Nanobody substitutions against an S-protein homolog from Liquidambar formosana

Target (possibly one domain of the protein): MGPWHGYVLFFLLALSLTQSSVTASIFRKKHHVFIENGLDNYTLQAHCKSKDDDLGLHAIPPKGLFQWHFYGNFWLTTLFFCNTWWHSGQRVFDVYDMRNRELCNYCNYADCHWRAANDGVYLYNYENSSYMKMYEWVK

Starting nanobody: EVQLVESGGGLVQAGESLRLSCAASGSLANADVVGWYRQPPGKQREGVAAISSDGIIKYAESVKGRFAISKANAKNTVYLQMNSLRPEDTAVYYCKVALGGRFYWGQGTQVTVSS

Predicted structure:
């Protein structure tokens, strides 16, 4: 089997995976979480988890971003929370919660974009296209 | 914007049946998921029954064989038939719909099952 046969096999495998995804979840919306470090020259540490996934510890440099995507569980109850900390503060909070109507509205039912700033933790509010302070740091 | 209104709750004795209805202000034909959830006193909200757009139906283990979910698209309504009710089924029951990339919740209907 030459290189052309390898290409055909690769395409067939891709189609097979696509077909499996369609039969398992015909319309499952992809959701994103973004953790942006807006601190003035400090590293932000973030440890984010759900019931089934531990995303590990991430050191986010100044102006850096940590992001991931997921598909909701069948019950549409998926929750992620993060422990975030830096030189001058710490906060544990829910970064995505499909049971929380208010949070879902702010995230436009898709993407939650969080920004750490020196004075607190902000969420981008798609309803008014602006960042909104959600939490103060615990010092 | 879809509004959901639950009805059919009430006080019943163990072993009796109730049928809950969730009336939607718009079409549910293209809903990705429609489902029933409940919050027992002092407990977190839990899934009871749900139907996905591809026709998969799931039930909580505690209600399998006793509860039946159905969707009547012509009436924009989701039903929960609850048979052989037990005191532990006492909860506020909520309907939830995933449609058009959004989630919609009703305000809930109280179900109380006395022994």
């Amino acid at each position: 089997m030459g290189p052309w046969h390898g290409y055909v096999l690769f395409f067939l495998l891709a189609l097979s995976l696509t077909q499996s995804s369609v039969t398992a979840s015909i319309f499952r919306k992809k959701h994103h979480v973004f953790i942006e470090n807006g601190l003035d020259n400090y590293t932000l540490q973030a440890h984010c988890k759900s019931k089934d996934d531990d995303l590990g510890l991430h050191a986010i440099p100044p102006k850096g971003l940590f992001q991931w995507h997921f598909y909701g569980n069948f019950w549409l109850t998926t929750l992620f929370f993060c422990n975030t900390w830096w030189h001058s503060g710490q906060r544990v909070f829910d970064v995505y919660d499909m049971r929380n109507r208010e949070l879902c509205n702010y995230c436009n039912y898709a993407d939650c974009h969080w920004r750490a700033a020196n004075d607190g933790v902000y969420l981008y509010n798609y309803e008014n296209s602006s960042y909104m302070k959600m939490y103060e740091w615990v010092k | 914007e879809v509004q959901l209104v639950e009805s059919g709750g009430g006080l019943v004795q163990a072993g009796e049946s109730l049928r809950l209805s969730c009336a939607a202000s718009g079409s549910l034909a293209n809903a990705d998921v429609v489902g029933w959830y409940r919050q027992p006193p002092g407990k977190q909200r839990e899934g009871v029954a749900a139907i996905s757009s591809d026709g998969i139906i799931k039930y909580a283990e505690s209600v399998k064989g006793r509860f039946a979910i159905s969707k009547a698209n012509a009436k924009n309504t989701v039903y929960l038939q609850m048979n052989s009710l037990r005191p532990e089924d006492t909860a506020v029951y909520y309907c939830k719909v995933a449609l058009g990339g959004r989630f919609y919740w009703g305000q809930g209907t109280q179900v109380t099952v006395s022994s």

Numbering runs sequentially along each chain, with no antibody scheme. All structures here are modelled, so every effect on binding is a prediction, not a measurement.

The site includes an oily target loop, F74, W75 and L76, covered by the nanobody's V33 (CDR1), Y37 (framework), and A50, S52, I56 and K58 (CDR2). In CDR3, K96 hydrogen bonds to the target backbone, while R102 and F103 lie against target Y109. Nearby, binder D32 and G101 meet target F27 and K29, respectively. Each candidate is built on and compared with the incumbent, the best design so far.

1. A98Y, in CDR3, ranks lower than the starting design. The alanine only grazes target L76, and with tyrosine the model cannot place the nanobody reliably. A large ring may not fit where a methyl group sits, though there are no dependable new contacts to confirm that.

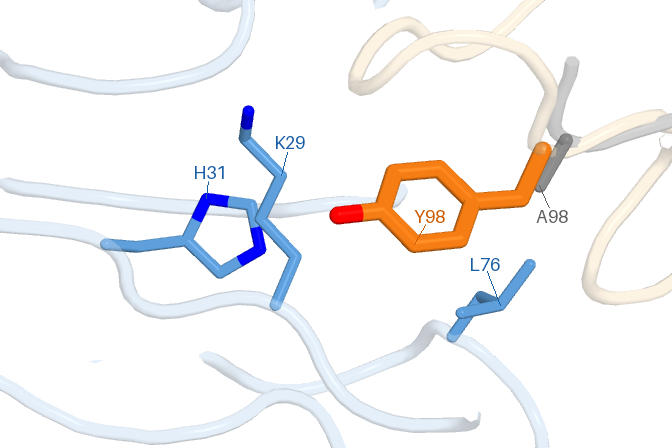
A98Y near target K29, H31 and L76, with the old side chain gray, the new one orange and target residues blue. These views use one predicted model apiece and draw its polar contacts as dashes; the description keeps to bonds found in a majority of the models.

2. D32E, in CDR1, leaves the ranking about where it was. The aspartate rests on target F27, whereas the longer glutamate meets S25 and I26. Binder Q44 gains a hydrogen bond to target R99, and binder F103 reaches target I26. These rearrangements bring no net predicted benefit, so D32 stays.

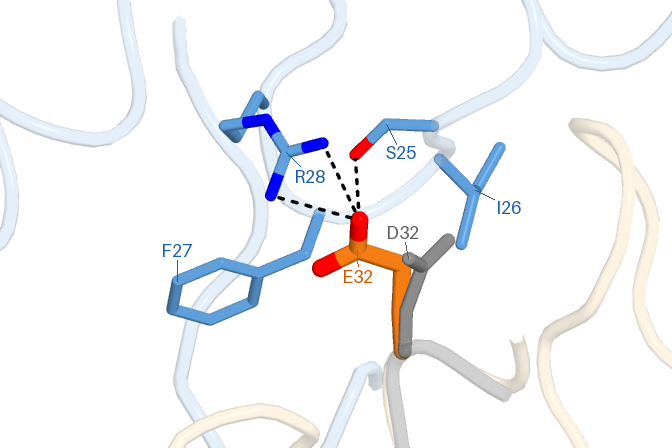
D32E with target S25, I26, F27 and R28, the old binder overlaid on the new pose.

3. With R102V in CDR3, the nanobody is less likely to bind, by the model. The arginine hydrogen bonds to target N108 and lies against Y109, while the valine version has no trustworthy pose. A short, branched side chain probably cannot replace arginine's reach and polar tip.

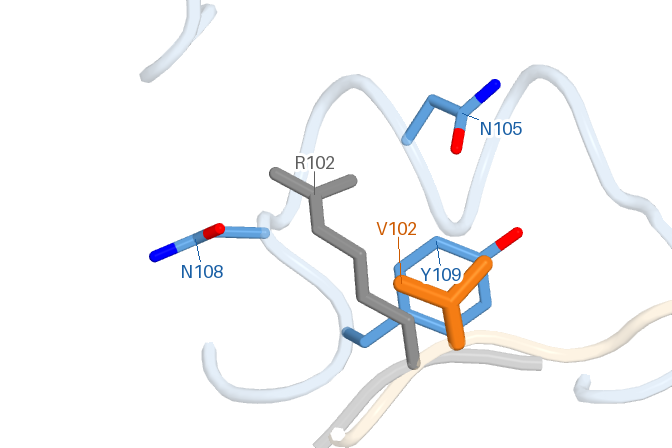
R102V beside target N105, N108 and Y109.

4. G101P/R102K changes neighboring CDR3 residues, and the modelled interaction gets weaker. The glycine backbone had hydrogen bonded to target K29, and the arginine had engaged N108 and Y109; the new placement is uncertain. Proline restricts the backbone and lacks an amide hydrogen, while lysine keeps the charge without the flat guanidinium group. Either could be responsible.

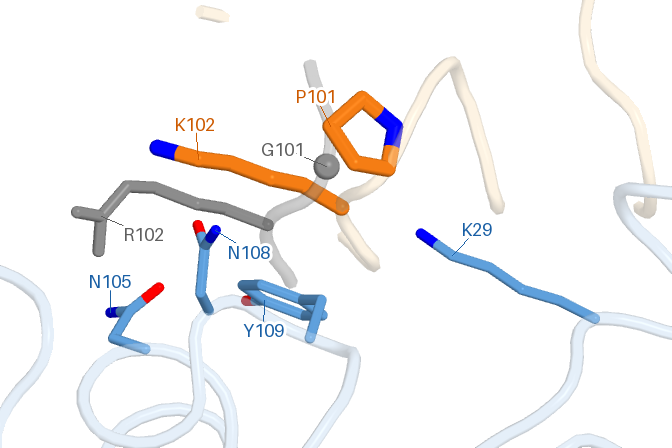
G101P/R102K with target K29, N105, N108 and Y109.

5. D32N/V33L, both in CDR1, ranks higher and becomes the incumbent. N32 keeps the contact with target F27 while dropping the negative charge. Where valine reached only target L76, leucine spans F74, W75 and L76, and binder Y37 picks up target T77. Fuller coverage of the oily loop is a plausible explanation, but neither substitution is tested alone.

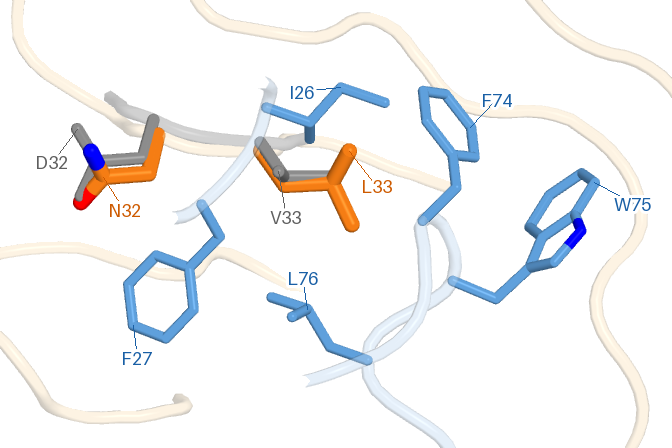
D32N/V33L with target I26, F27, F74, W75 and L76, the old binder overlaid on the new pose.

6. R102F, in CDR3, weakens the modelled interaction. In this incumbent the arginine lies against target Y109 without its earlier hydrogen bond to N108, and phenylalanine touches Y109 too. The contacts therefore don't explain the drop. Arginine's charge or flexibility may suit this spot better than a neutral ring does.

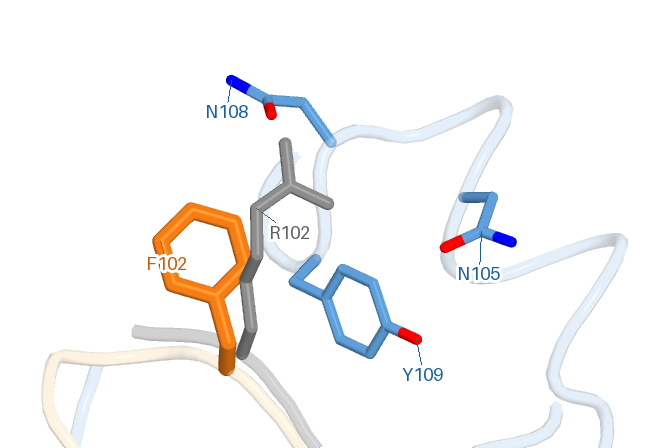
R102F beside target N105, N108 and Y109.

7. N32F/K58V, in CDR1 and CDR2, ranks far lower. The asparagine had touched target F27 and the lysine had lain along F74 and W75, but the candidate has no dependable placement. Lysine's long hydrocarbon stem can cover aromatic rings that valine may not reach. The new bulk at 32 could also contribute.

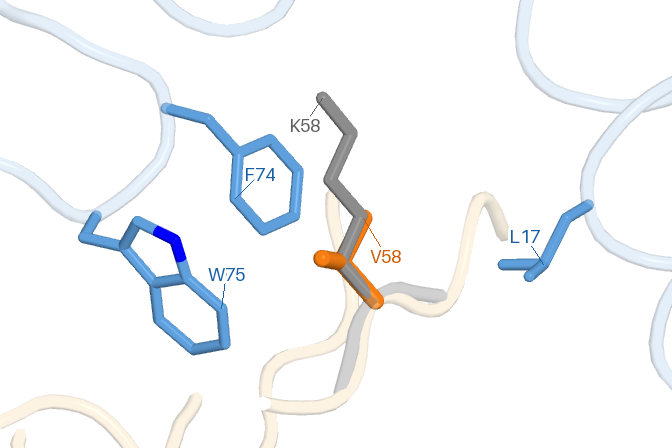
K58V with target L17, F74 and W75, the variant overlaid on the earlier design's pose.

8. K58P, in CDR2, makes the nanobody much less likely to bind, by the model. Lysine's contacts with target F74 and W75 give way to an unresolved pose. This single change shows that the position is sensitive, although proline could be distorting the binder's strand as well as removing the long side chain.

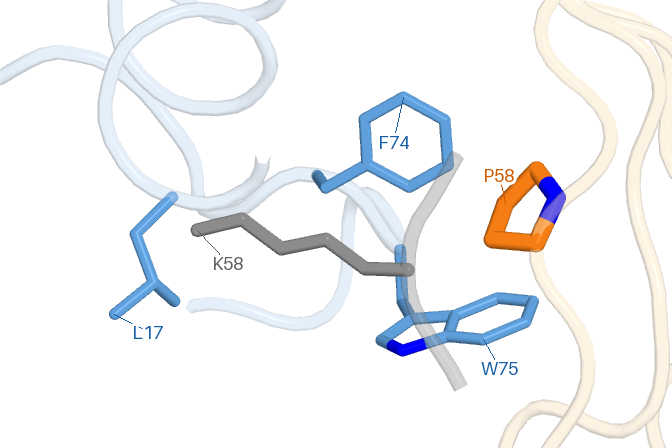
K58P near target L17, F74 and W75.

9. K96R, at the base of CDR3, makes the modelled interaction much stronger, and the candidate takes over as incumbent. In the previous incumbent, lysine hydrogen bonds to the backbone of target L76. Arginine bonds to the backbones of W75, L76 and M98 and also nestles against L76, although binder Y37 loses target T77. The broad guanidinium group seems well suited to bridging carbonyls on separate target loops. As the only substitution, it earns the credit.

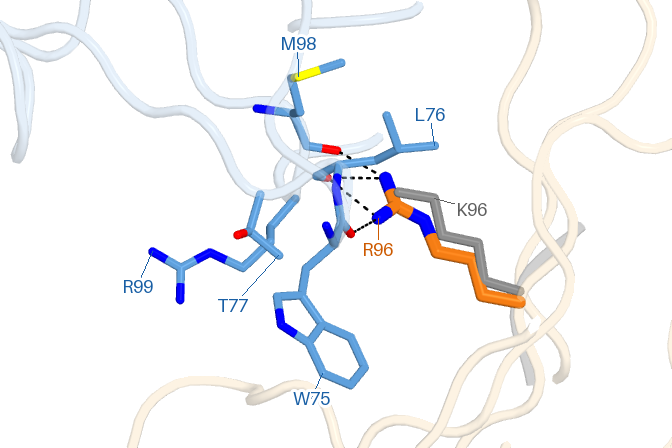
K96R with target W75, L76, T77, M98 and R99.

10. N32L, in CDR1, makes no appreciable difference to the ranking. In the current incumbent, asparagine hydrogen bonds to the backbone of target F27; leucine instead leans on F27 and R28. Trading a polar contact for a nonpolar one appears to be roughly even here, and N32 is kept.

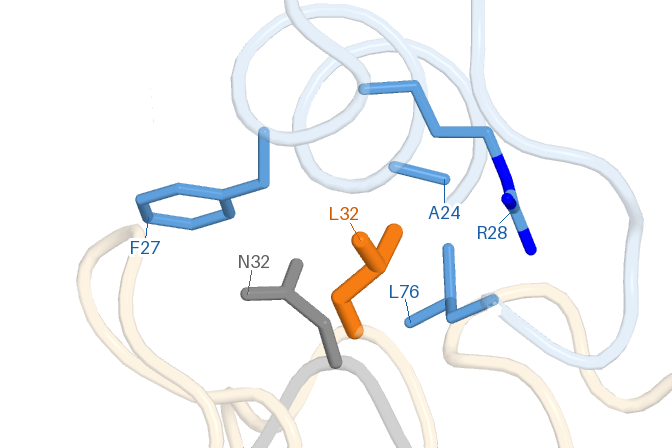
N32L with target A24, F27, R28 and L76.

11. For L33D/F103Y, in CDR1 and CDR3, the ranking falls sharply. L33 had covered target F74 and L76, and F103 had sat among L76, M98, C104 and Y109. The candidate cannot be positioned with confidence. Both changes put polar groups against largely oily surfaces, a carboxylate at 33 and a hydroxyl at 103, which may be costly. Their effects cannot be separated.

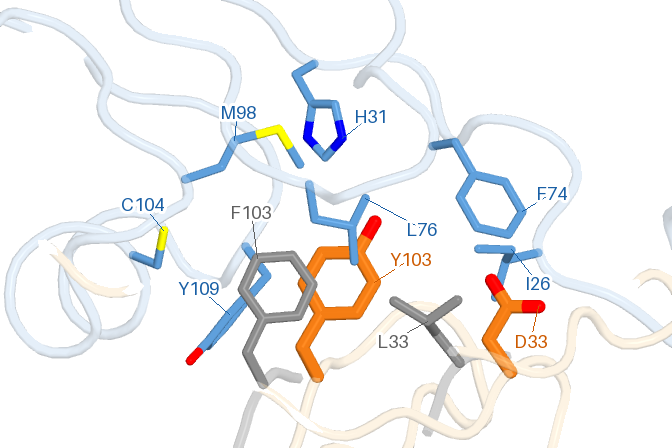
L33D/F103Y with target I26, H31, F74, L76, M98, C104 and Y109.

12. R96V/G101Y, both in CDR3, is less likely to bind, by the model. Valine gives up arginine's backbone hydrogen bonds and only brushes target L76. Where glycine skimmed target K29 and Y109, tyrosine contacts K29, K30, H31, Y109 and A110 and bonds to the K30 backbone. The pose shifts: binder N32 and L33 reach target I26, and binder R45 loses its backbone bond to target R99. The new contacts probably fail to repay the loss of R96, though G101Y alone is untested.

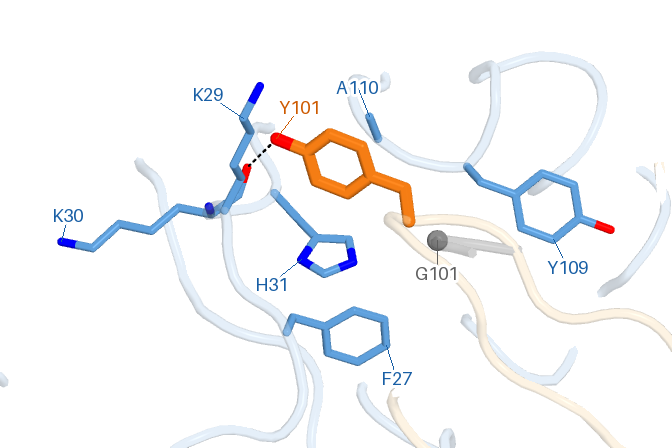
G101Y with target F27, K29, K30, H31, Y109 and A110.

13. With R102G in CDR3, the modelled interaction gets much weaker. Arginine lies against target Y109, which glycine hardly reaches. Removing the side chain uncovers that ring and may loosen the binder's loop. Since phenylalanine also ranks lower here, simply touching Y109 does not seem to be enough.

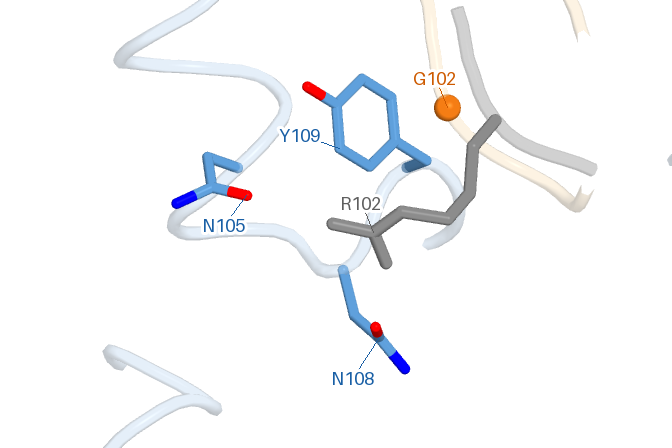
R102G beside target N105, N108 and Y109.

14. K58F/F103M, in CDR2 and CDR3, ranks well below the incumbent. F58 keeps target F74 but loses W75. M103 keeps target L76, M98 and Y109 and adds a backbone bond to Y109, but loses C104. Binder L33, A50 and S52 all come off target F74, while binder N32 gains side contact with target F27 and R102 bonds to target N108. Poorer enclosure of the aromatic loop may explain the drop, but neither substitution can be singled out.

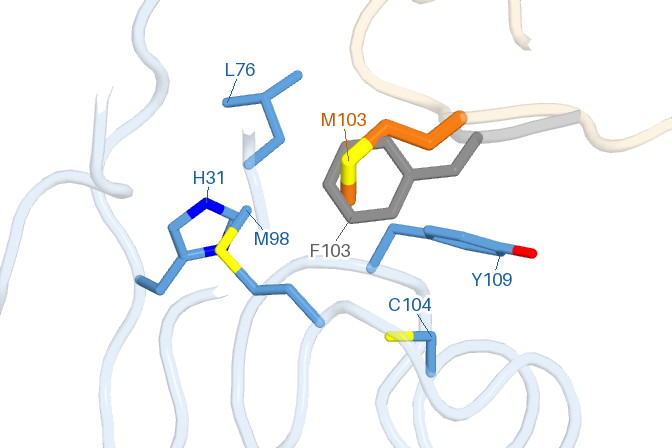
F103M with target H31, L76, M98, C104 and Y109.

15. S52L, in CDR2, lowers the ranking. Serine touches target F74, and leucine touches both F74 and F27. Binder E1 also forms a salt bridge with target R101, and binder Y37 regains target T77. However, binder L33 and A50 lose F74, suggesting that the larger side chain crowds its neighbors away from the ring.

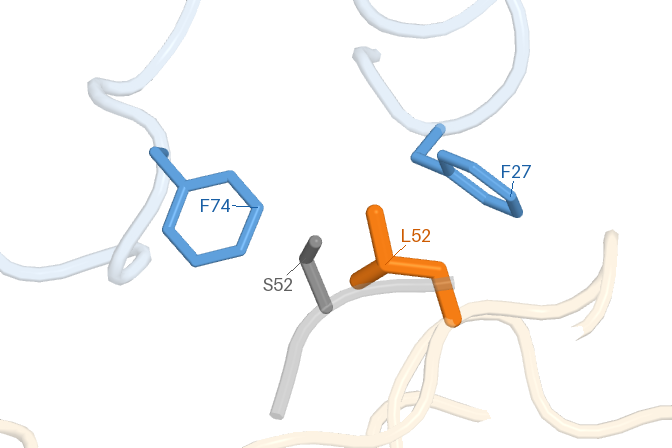
S52L with target F27 and F74.

16. S52R/F103P, in CDR2 and CDR3, leaves the nanobody far less likely to bind, by the model. R52 keeps serine's contact with target F74 and adds a bond to its backbone, and binder E1 pairs with target R101. But binder L33 loses F74, and P103 retains only target Y109, abandoning L76, M98 and C104. Emptying that hydrophobic patch is a likely cost, possibly compounded by crowding at 52.

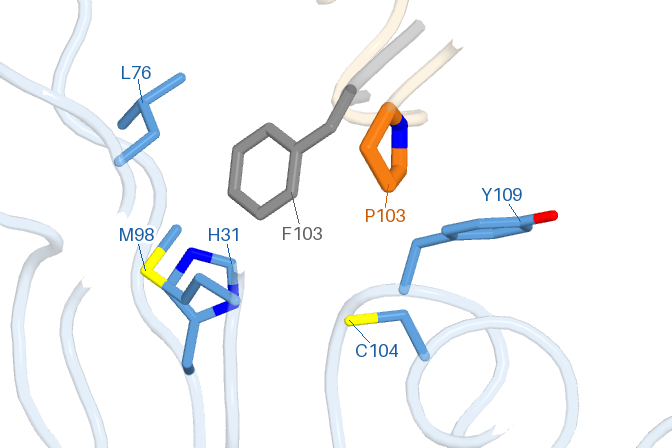
F103P with target H31, L76, M98, C104 and Y109.

The best design overall is candidate 9, carrying D32N/V33L/K96R. It ranks far higher than the start, and its interface is predicted with confidence.

Final nanobody: EVQLVESGGGLVQAGESLRLSCAASGSLANANLVGWYRQPPGKQREGVAAISSDGIIKYAESVKGRFAISKANAKNTVYLQMNSLRPEDTAVYYCRVALGGRFYWGQGTQVTVSS

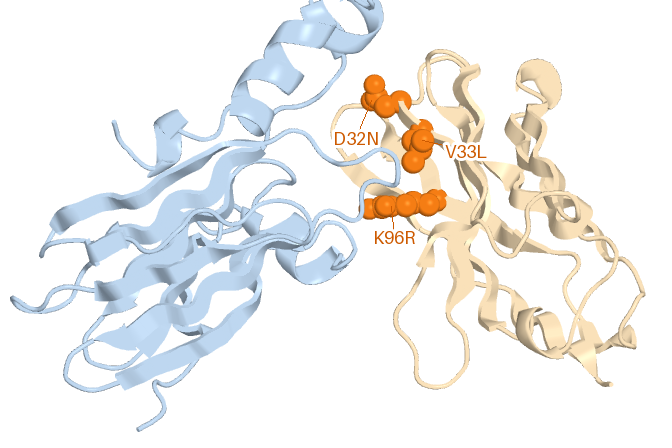
The whole final complex, with the target pale blue, the binder pale orange and the side chains that differ from the start as orange spheres.

For this target, the predictions favor a binder that encloses the F74, W75 and L76 loop and hydrogen bonds to its backbone. Arginine at binder 96 has the clearest support, tying that loop to target M98. Around it, the favored arrangement has a medium hydrophobic residue at 33, Y37 against target W75, small residues at 50 and 52, I56 on target F74, and a long lysine at 58. The evidence for L33 comes only from paired changes, and 37, 50 and 56 are never varied.

On the Y109 side of the target, the predictions favor arginine at binder 102 and phenylalanine at 103, the latter filling the patch formed by L76, M98, C104 and Y109. Every replacement of either ranks lower, though those at 103 always come with another substitution. Binder Q44, R45 and W105 add untested framework contacts with target R99 and R101. Position 32 is more forgiving, with glutamate about matching aspartate and leucine about matching asparagine.

The predictions argue against bulk at binder 52 or 98, proline at 58 and, more tentatively, polar groups at 33 or 103. Extra contacts at the edge of the site are not expected to help when they come at the cost of the packing around target F74 or the backbone bonds made by binder R96.